# Mutating a minibinder against PTS sugar transporter subunit IIB

The starting design is a 93-residue minibinder that lays two helices against its target, PTS sugar transporter subunit IIB from Traorella. All structures are computed, and every binding outcome is a prediction from a modeled interface, not a measurement.

Target sequence: MINVVLVCNAGMSTSLLKARMNELGEGKYSVEAYSEQEYVKHTENADVILVGPQVRYLIDNIKAKTGNKIPVESIDPLAYGRMNATKILEQVDTIVGKK

Starting design: SDRVVEEFLRDMREVLYELAEEGSEEEIIEFFVDFFVGFYRSYRRYLRRRGDRRGERRLRRLMRRFLRIAIRFLERRGLYRAARFLRRILRRI

In silico complex, binder last:
């Protein structure tokens, strides 16, 4: 089980992307999405943190708040714009494979 | 800085061109609601919390300029429903 935390702003409909990733992943991934105000309390068991392109400017802050212990990357903007869950899960696999 | 907004708008342009090429007005509208409006609200809030009034004015100016360009682009391609929706966004920001 790979624990994925999505960080997006409160005004975005990230529920659809989360649902697609969890559906497509069928038990391999656990995907949860949180706002920039809420995510800190939900990162303890995260294997990777993906940041929505619209809040990419927060990446350094997120790294600092998580002690640089968890990989943090911005979601590919085209994959996000197309709601391409397959491509985003491939991004997750690449990150986790590096350890 | 201007780099954050410029990088975001570069990404927006890239995705807009892809979606327009495939002809899906609904995808374009959803993309602007989720991505463009989401960034504007989030980054404006960020700048406000830091008291960066100059940054707020610059953000608004750059985002409005992008919308005007995107509207013309969509109209030239006959994507009038998407263009009309972007005009509504432009009036609100």
């Amino acid at each position: 089980m790979i624990n994925v935390v999505l960080v997006c702003n409160a005004g975005m409909s990230t529920s659809l992307l989360k649902a697609r990733m969890n559906e497509l992943g069928e038990g391999k991934y656990s995907v949860e999405a949180y706002s920039e105000q809420e995510y800190v309390k939900h990162t303890e068991n995260a294997d990777v943190i993906l940041v929505g392109p619209q809040v990419r400017y927060l990446i350094d802050n997120i790294k600092a708040k998580t002690g640089n212990k968890i990989p943090v990357e911005s979601i590919d903007p085209l994959a996000y714009g197309r709601m391409n869950a397959t491509k985003i899960l491939e991004q997750v696999d690449t990150i986790v494979g590096k350890k | 800085s201007d780099r954050v907004v410029e990088e975001f708008l570069r990404d927006m342009r890239e995705v807009l061109y892809e979606l327009a090429e495939e002809g899906s007005e609904e995808e374009i509208i959803e993309f602007f609601v989720d991505f463009f409006v989401g960034f504007y609200r989030s980054y404006r809030r960020y700048l406000r919390r830091r008291g960066d009034r100059r940054g707020e004015r610059r953000l608004r100016r750059l985002m409005r300029r992008f919308l005007r360009i995107a509207i013309r682009f969509l109209e030239r391609r006959g994507l009038y429903r998407a263009a009309r929706f972007l005009r509504r966004i432009l009036r609100r920001i």

Binder helix 1 runs past target Y57, R56, P77, L78 and R82. Helix 2 sets F31 against target G81, and F35 and F39 against the target loop around Q54, then reaches target E36 and Y57. Each variant is compared with the parent sequence, the best design up to that point.

## 1. Y43V and R45A

Binder Y43 rests on target Y57, and R45 forms a salt bridge with target E36. Together, the mutations are predicted to weaken binding sharply, and no reliable complex emerges. Losing the aromatic ring, the charge pair or both could be responsible.

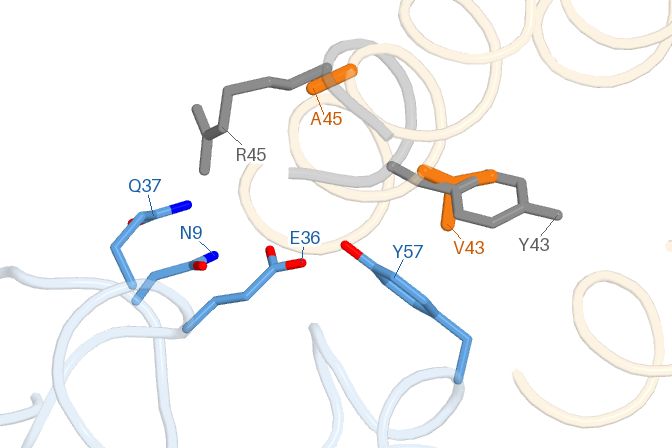
R45A and Y43V near target E36 and Y57, with old side chains gray, new ones orange and target residues blue. In every panel, a dashed line is a polar contact in that particular model; a bond that most other predictions lack is treated as absent in the text.

## 2. L19D and S42H

L19 lies against target R82, while S42 hydrogen-bonds to target E36 and Y57. Predicted binding is essentially unchanged, so the parent sequence stays. D19 pairs with target R82 as binder E18 loses that salt bridge. H42 contacts target N9 and Y57 and keeps the backbone hydrogen bond to Y57. Gains and losses may cancel.

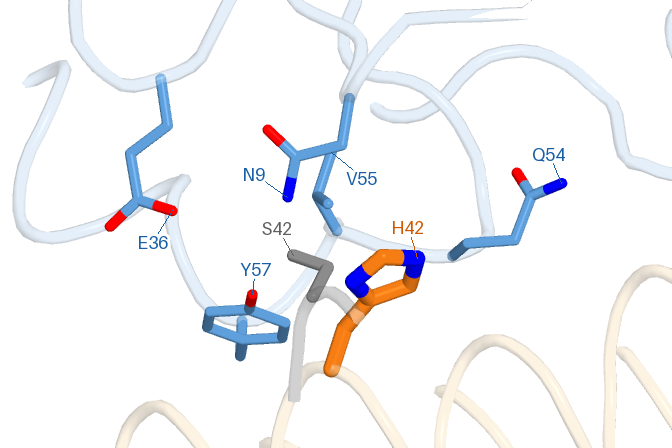
S42H beside target N9, E36 and Y57.

## 3. F35R

F35 sits on target P53 and Q54. The variant underperforms badly in silico and has no dependable pose. Arginine probably brings an unpaired charge to a spot suited to a nonpolar side chain.

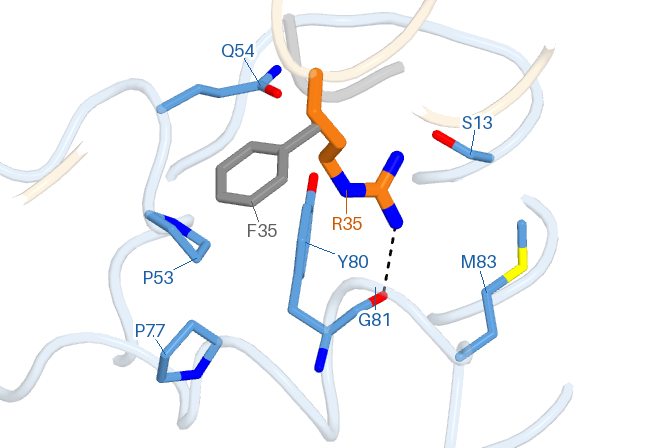
F35R among target P53, Q54, Y80 and G81.

## 4. F39Q

F39 covers target Q54. This mutation is predicted to impair binding severely, leaving the binder's placement uncertain. Glutamine could in principle hydrogen-bond there, but the ring's broad nonpolar face seems to matter more.

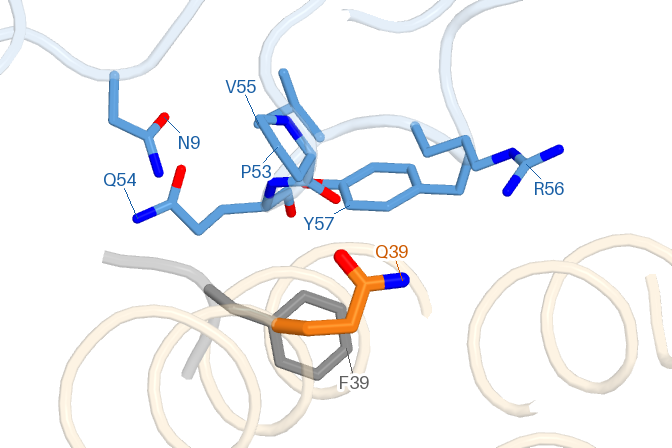
F39Q near target Q54 and Y57.

## 5. G38F and S42M

The backbone of G38 hydrogen-bonds to target N9, and S42 engages target E36 and Y57. The variant is predicted to bind far more weakly, with no convincing docked arrangement. Two larger, nonpolar side chains may crowd this polar patch, though their effects cannot be separated.

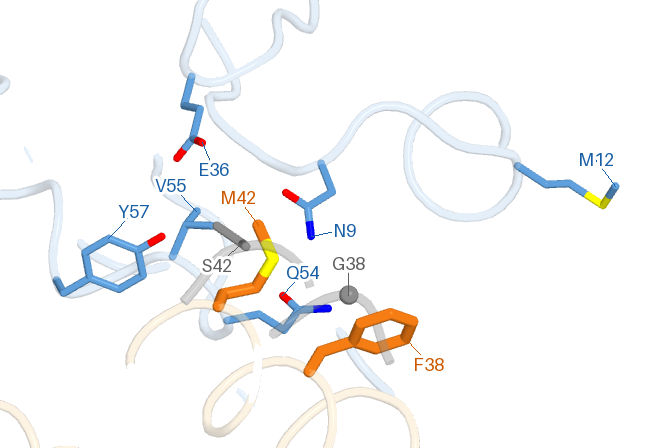
S42M and G38F near target N9, E36, Q54 and Y57.

## 6. E22D and G38D

E22 pairs with target R82, and G38 meets target N9 through its backbone. In silico, the variant performs on a par with the parent sequence and is not retained. D22 preserves the salt bridge, and D38 hydrogen-bonds to target N9 and Q54. Losses elsewhere, including binder E7's salt bridge to target R56, may offset this.

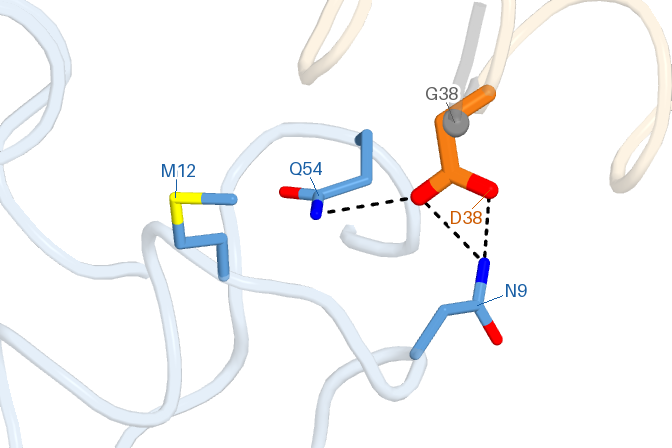
G38D beside target N9 and Q54.

## 7. E18V and F31H

E18 touches target L78 and pairs with target R82, while F31 lies over target G81. The mutations are predicted to strengthen binding, and both carry forward. V18 keeps only the L78 contact. H31 hydrogen-bonds to target S13 and meets target M83. A ring with polar atoms plausibly suits this mixed surface, although the change at 18 may contribute.

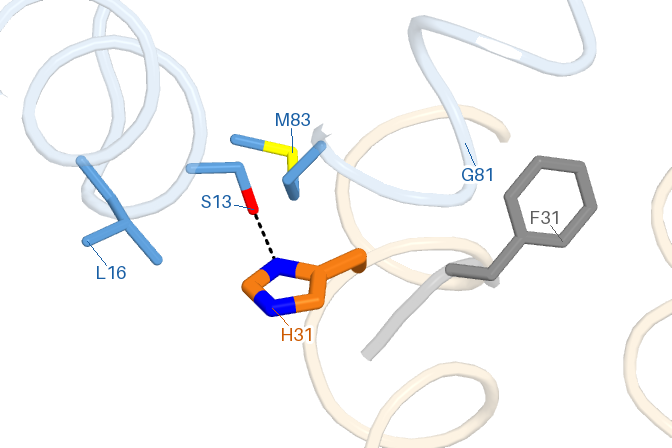
F31H near target S13, G81 and M83.

## 8. E7D and I28L

E7 forms a salt bridge with target R56, whereas I28 has no persistent target contact. The variant outperforms in silico and becomes the parent sequence. D7 retains the bridge, and L28 still lacks a stable partner. Binder F8 gains target P53 and H31 gains target L78, but the mutated residues' own contacts do not explain the improvement.

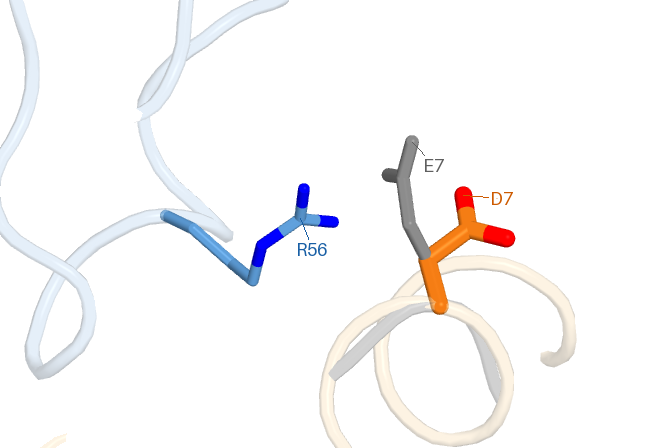
E7D beside target R56, with the old binder overlaid on the new pose.

## 9. S42I and Y43F

Both S42 and Y43 contact target Y57, with S42 adding a backbone hydrogen bond. Predicted binding is much weaker, and the model settles on no trustworthy complex. Branched, nonpolar isoleucine may fit poorly, or the tyrosine hydroxyl may be needed.

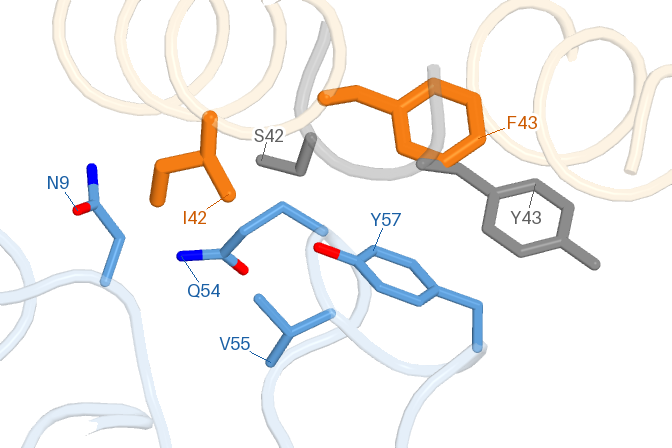
S42I and Y43F near target N9, Q54 and Y57.

## 10. H31E and Y43F

H31 now rests on target L78 and G81, and Y43 on target Y57. The pair is predicted to impair binding greatly and gives no reliable pose. Glutamate replaces a ring with a charge on a largely nonpolar surface, a plausible cost, but Y43F again confounds the result.

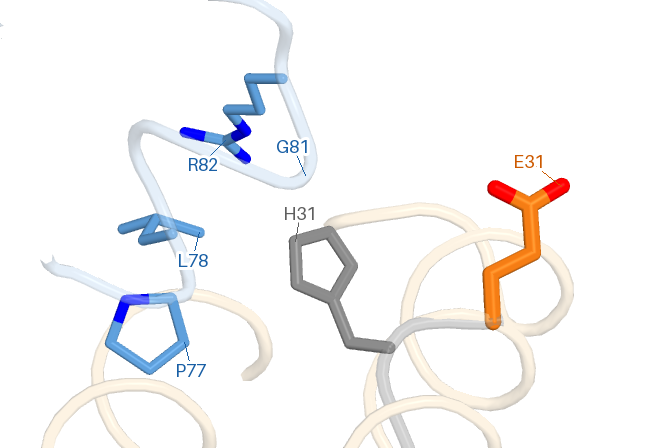
H31E near target L78, G81 and R82, with the variant overlaid on the earlier pose.

## 11. D34P and S42T

D34 makes a backbone hydrogen bond with target Q54, and S42 makes one with target Y57. This variant underperforms in silico. P34 only grazes target S13 and Q54, while T42 trades target Y57 for a hydrogen bond to target N9. Proline may distort helix 2, though the lost Y57 contact could also matter.

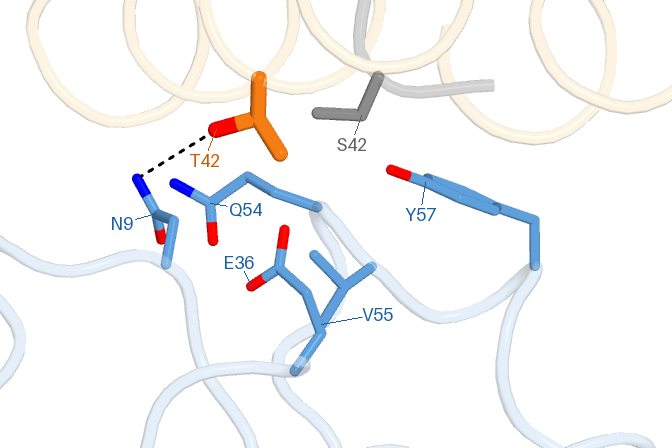
S42T near target N9 and Y57.

## 12. V18E and G38D

V18 contacts target L78, and G38 only skims target Q54. The variant is predicted to bind more tightly and becomes the parent sequence. The restored E18 makes little contact, whereas D38 nestles against target N9 and Q54, hydrogen-bonding to the latter. The pose shifts, bringing binder V15 onto target G81 and E27 onto target L16. Aspartate likely suits these amide side chains, but it gave no net gain in variant 6, so context appears to matter.

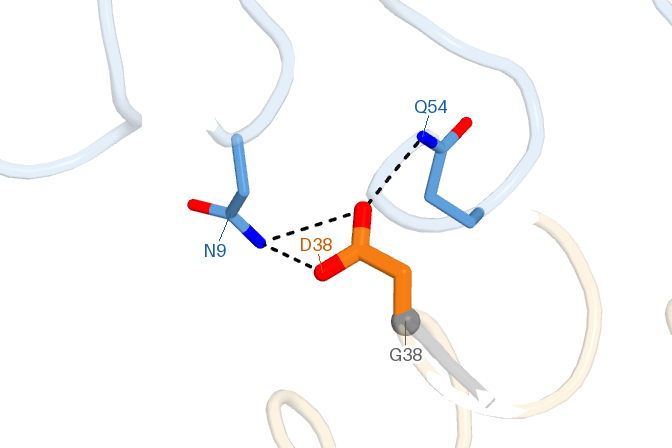
G38D beside target N9 and Q54, with the old binder overlaid on the new pose.

## 13. V15L and L19H

V15 fits against target L78 and G81, while L19 lightly brushes target G81 and R82. These mutations are predicted to weaken binding substantially. Neither new side chain makes more than glancing contact, and binder E27 loses target L16 and its salt bridge to target R20. The longer leucine may disturb a close fit, though L19H could share the blame.

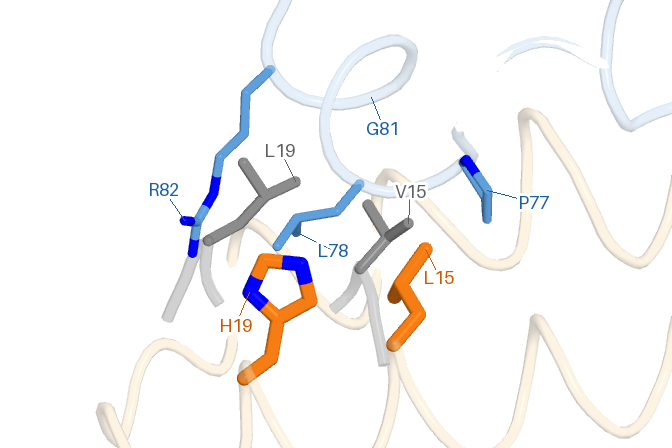
V15L and L19H near target P77, L78, G81 and R82.

## 14. E22D and H31F

E22 pairs with target R82. H31 hydrogen-bonds to target S13 and the backbone of target Y80, and also touches target G81 and M83. The variant heavily underperforms in silico. D22 scarcely reaches R82, and F31 holds no lasting contact. Because E22D was tolerated in variant 6, the loss of histidine's hydrogen bonds is the likelier cause.

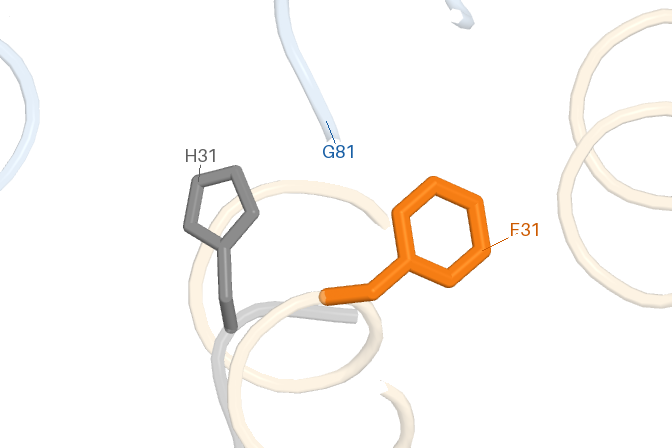
H31F near target G81, with the old binder overlaid on the new pose.

## 15. F35Y and F39Y

F35 spans target P53, Q54, Y80 and G81, and F39 lies on target Q54. Much weaker binding is predicted, with no well-defined complex. One or both added hydroxyls may lack room or a hydrogen-bond partner.

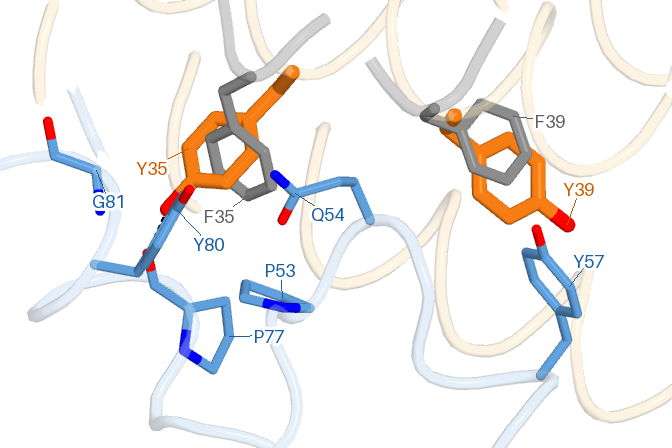
F35Y and F39Y near target P53, Q54, Y80 and G81.

## 16. E18R and H31E

E18 sits loosely by target L78 and R82, while H31 bridges target S13 and Y80. The combination is predicted to impair binding drastically, and its pose is unresolved. R18 may be repelled by target R82, and E31 lacks histidine's ring and its ability to donate a hydrogen bond.

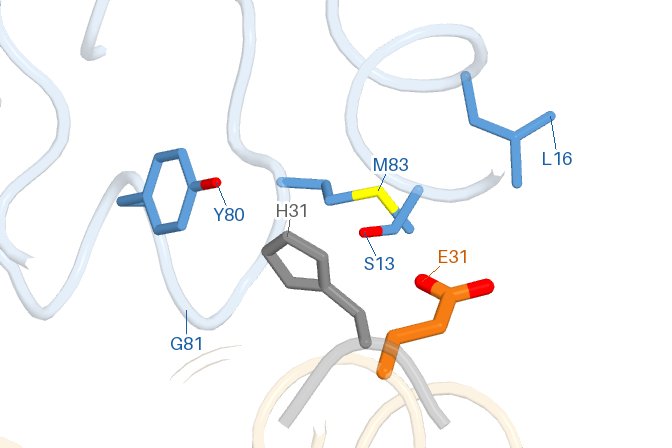
H31E near target S13, Y80 and M83, with the variant overlaid on the earlier pose.

## 17. F35I

F35 contacts target P53, Q54, Y80 and G81. The mutation is predicted to improve binding and is kept. I35 touches only target Y80, while binder F8 moves from target Q54 to P53. A smaller nonpolar side chain may let the helices seat better, although the contacts alone do not account for the gain.

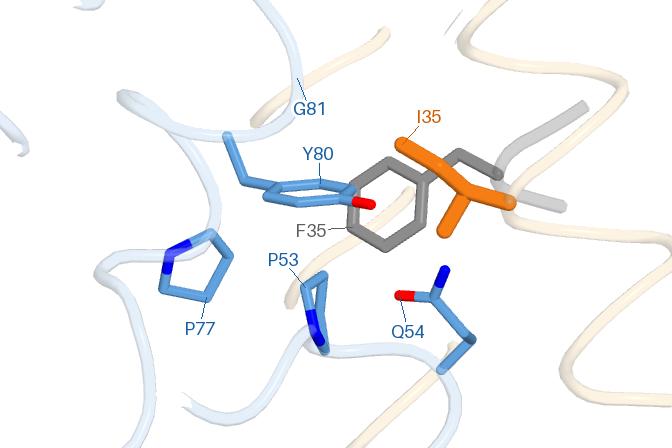
F35I among target P53, Q54, Y80 and G81.

## What the predictions favor

Variant 17 is the best design and is predicted to bind far more tightly than the start, with a confidently modeled interface. It carries E7D, I28L, F31H, F35I and G38D.

Final design: SDRVVEDFLRDMREVLYELAEEGSEEELIEHFVDIFVDFYRSYRRYLRRRGDRRGERRLRRLMRRFLRIAIRFLERRGLYRAARFLRRILRRI

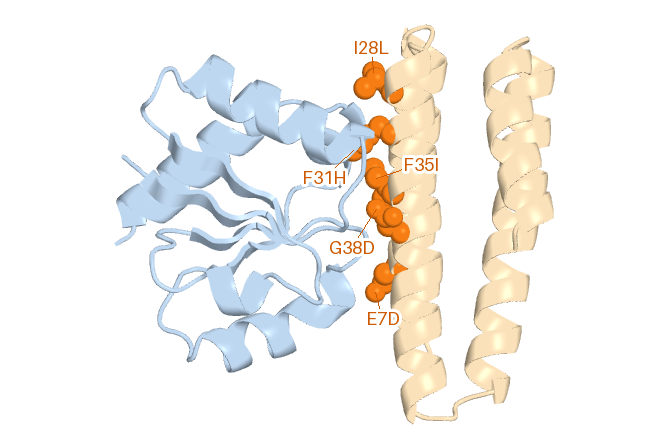
The final complex, with the target pale blue, the binder pale orange and side chains that differ from the start as orange spheres.

The predictions favor a helix 2 that mixes polar and nonpolar side chains. Binder position 31 suits histidine, which hydrogen-bonds to target S13 and the Y80 backbone. Position 35 prefers a compact hydrophobe against target Y80, the only gain traced to a single mutation. Position 39 favors phenylalanine over target Q54, and position 38 accommodates aspartate between target N9 and Q54.

Around these, the best design keeps binder S42, Y43 and Y46 on target Y57, R45 paired with target E36, and E27 paired with target R20. Binder L28 meets target R82 and M83, and V15 fits closely against target L78 and G81.

The clearest mutations to avoid are F35R and F39Q. Evidence from paired mutations also argues, less directly, against glutamate or phenylalanine at 31, tyrosine at 35 or 39, proline at 34, bulky nonpolar residues at 38 or 42, enlarging V15, arginine at 18, and replacing Y43 or R45.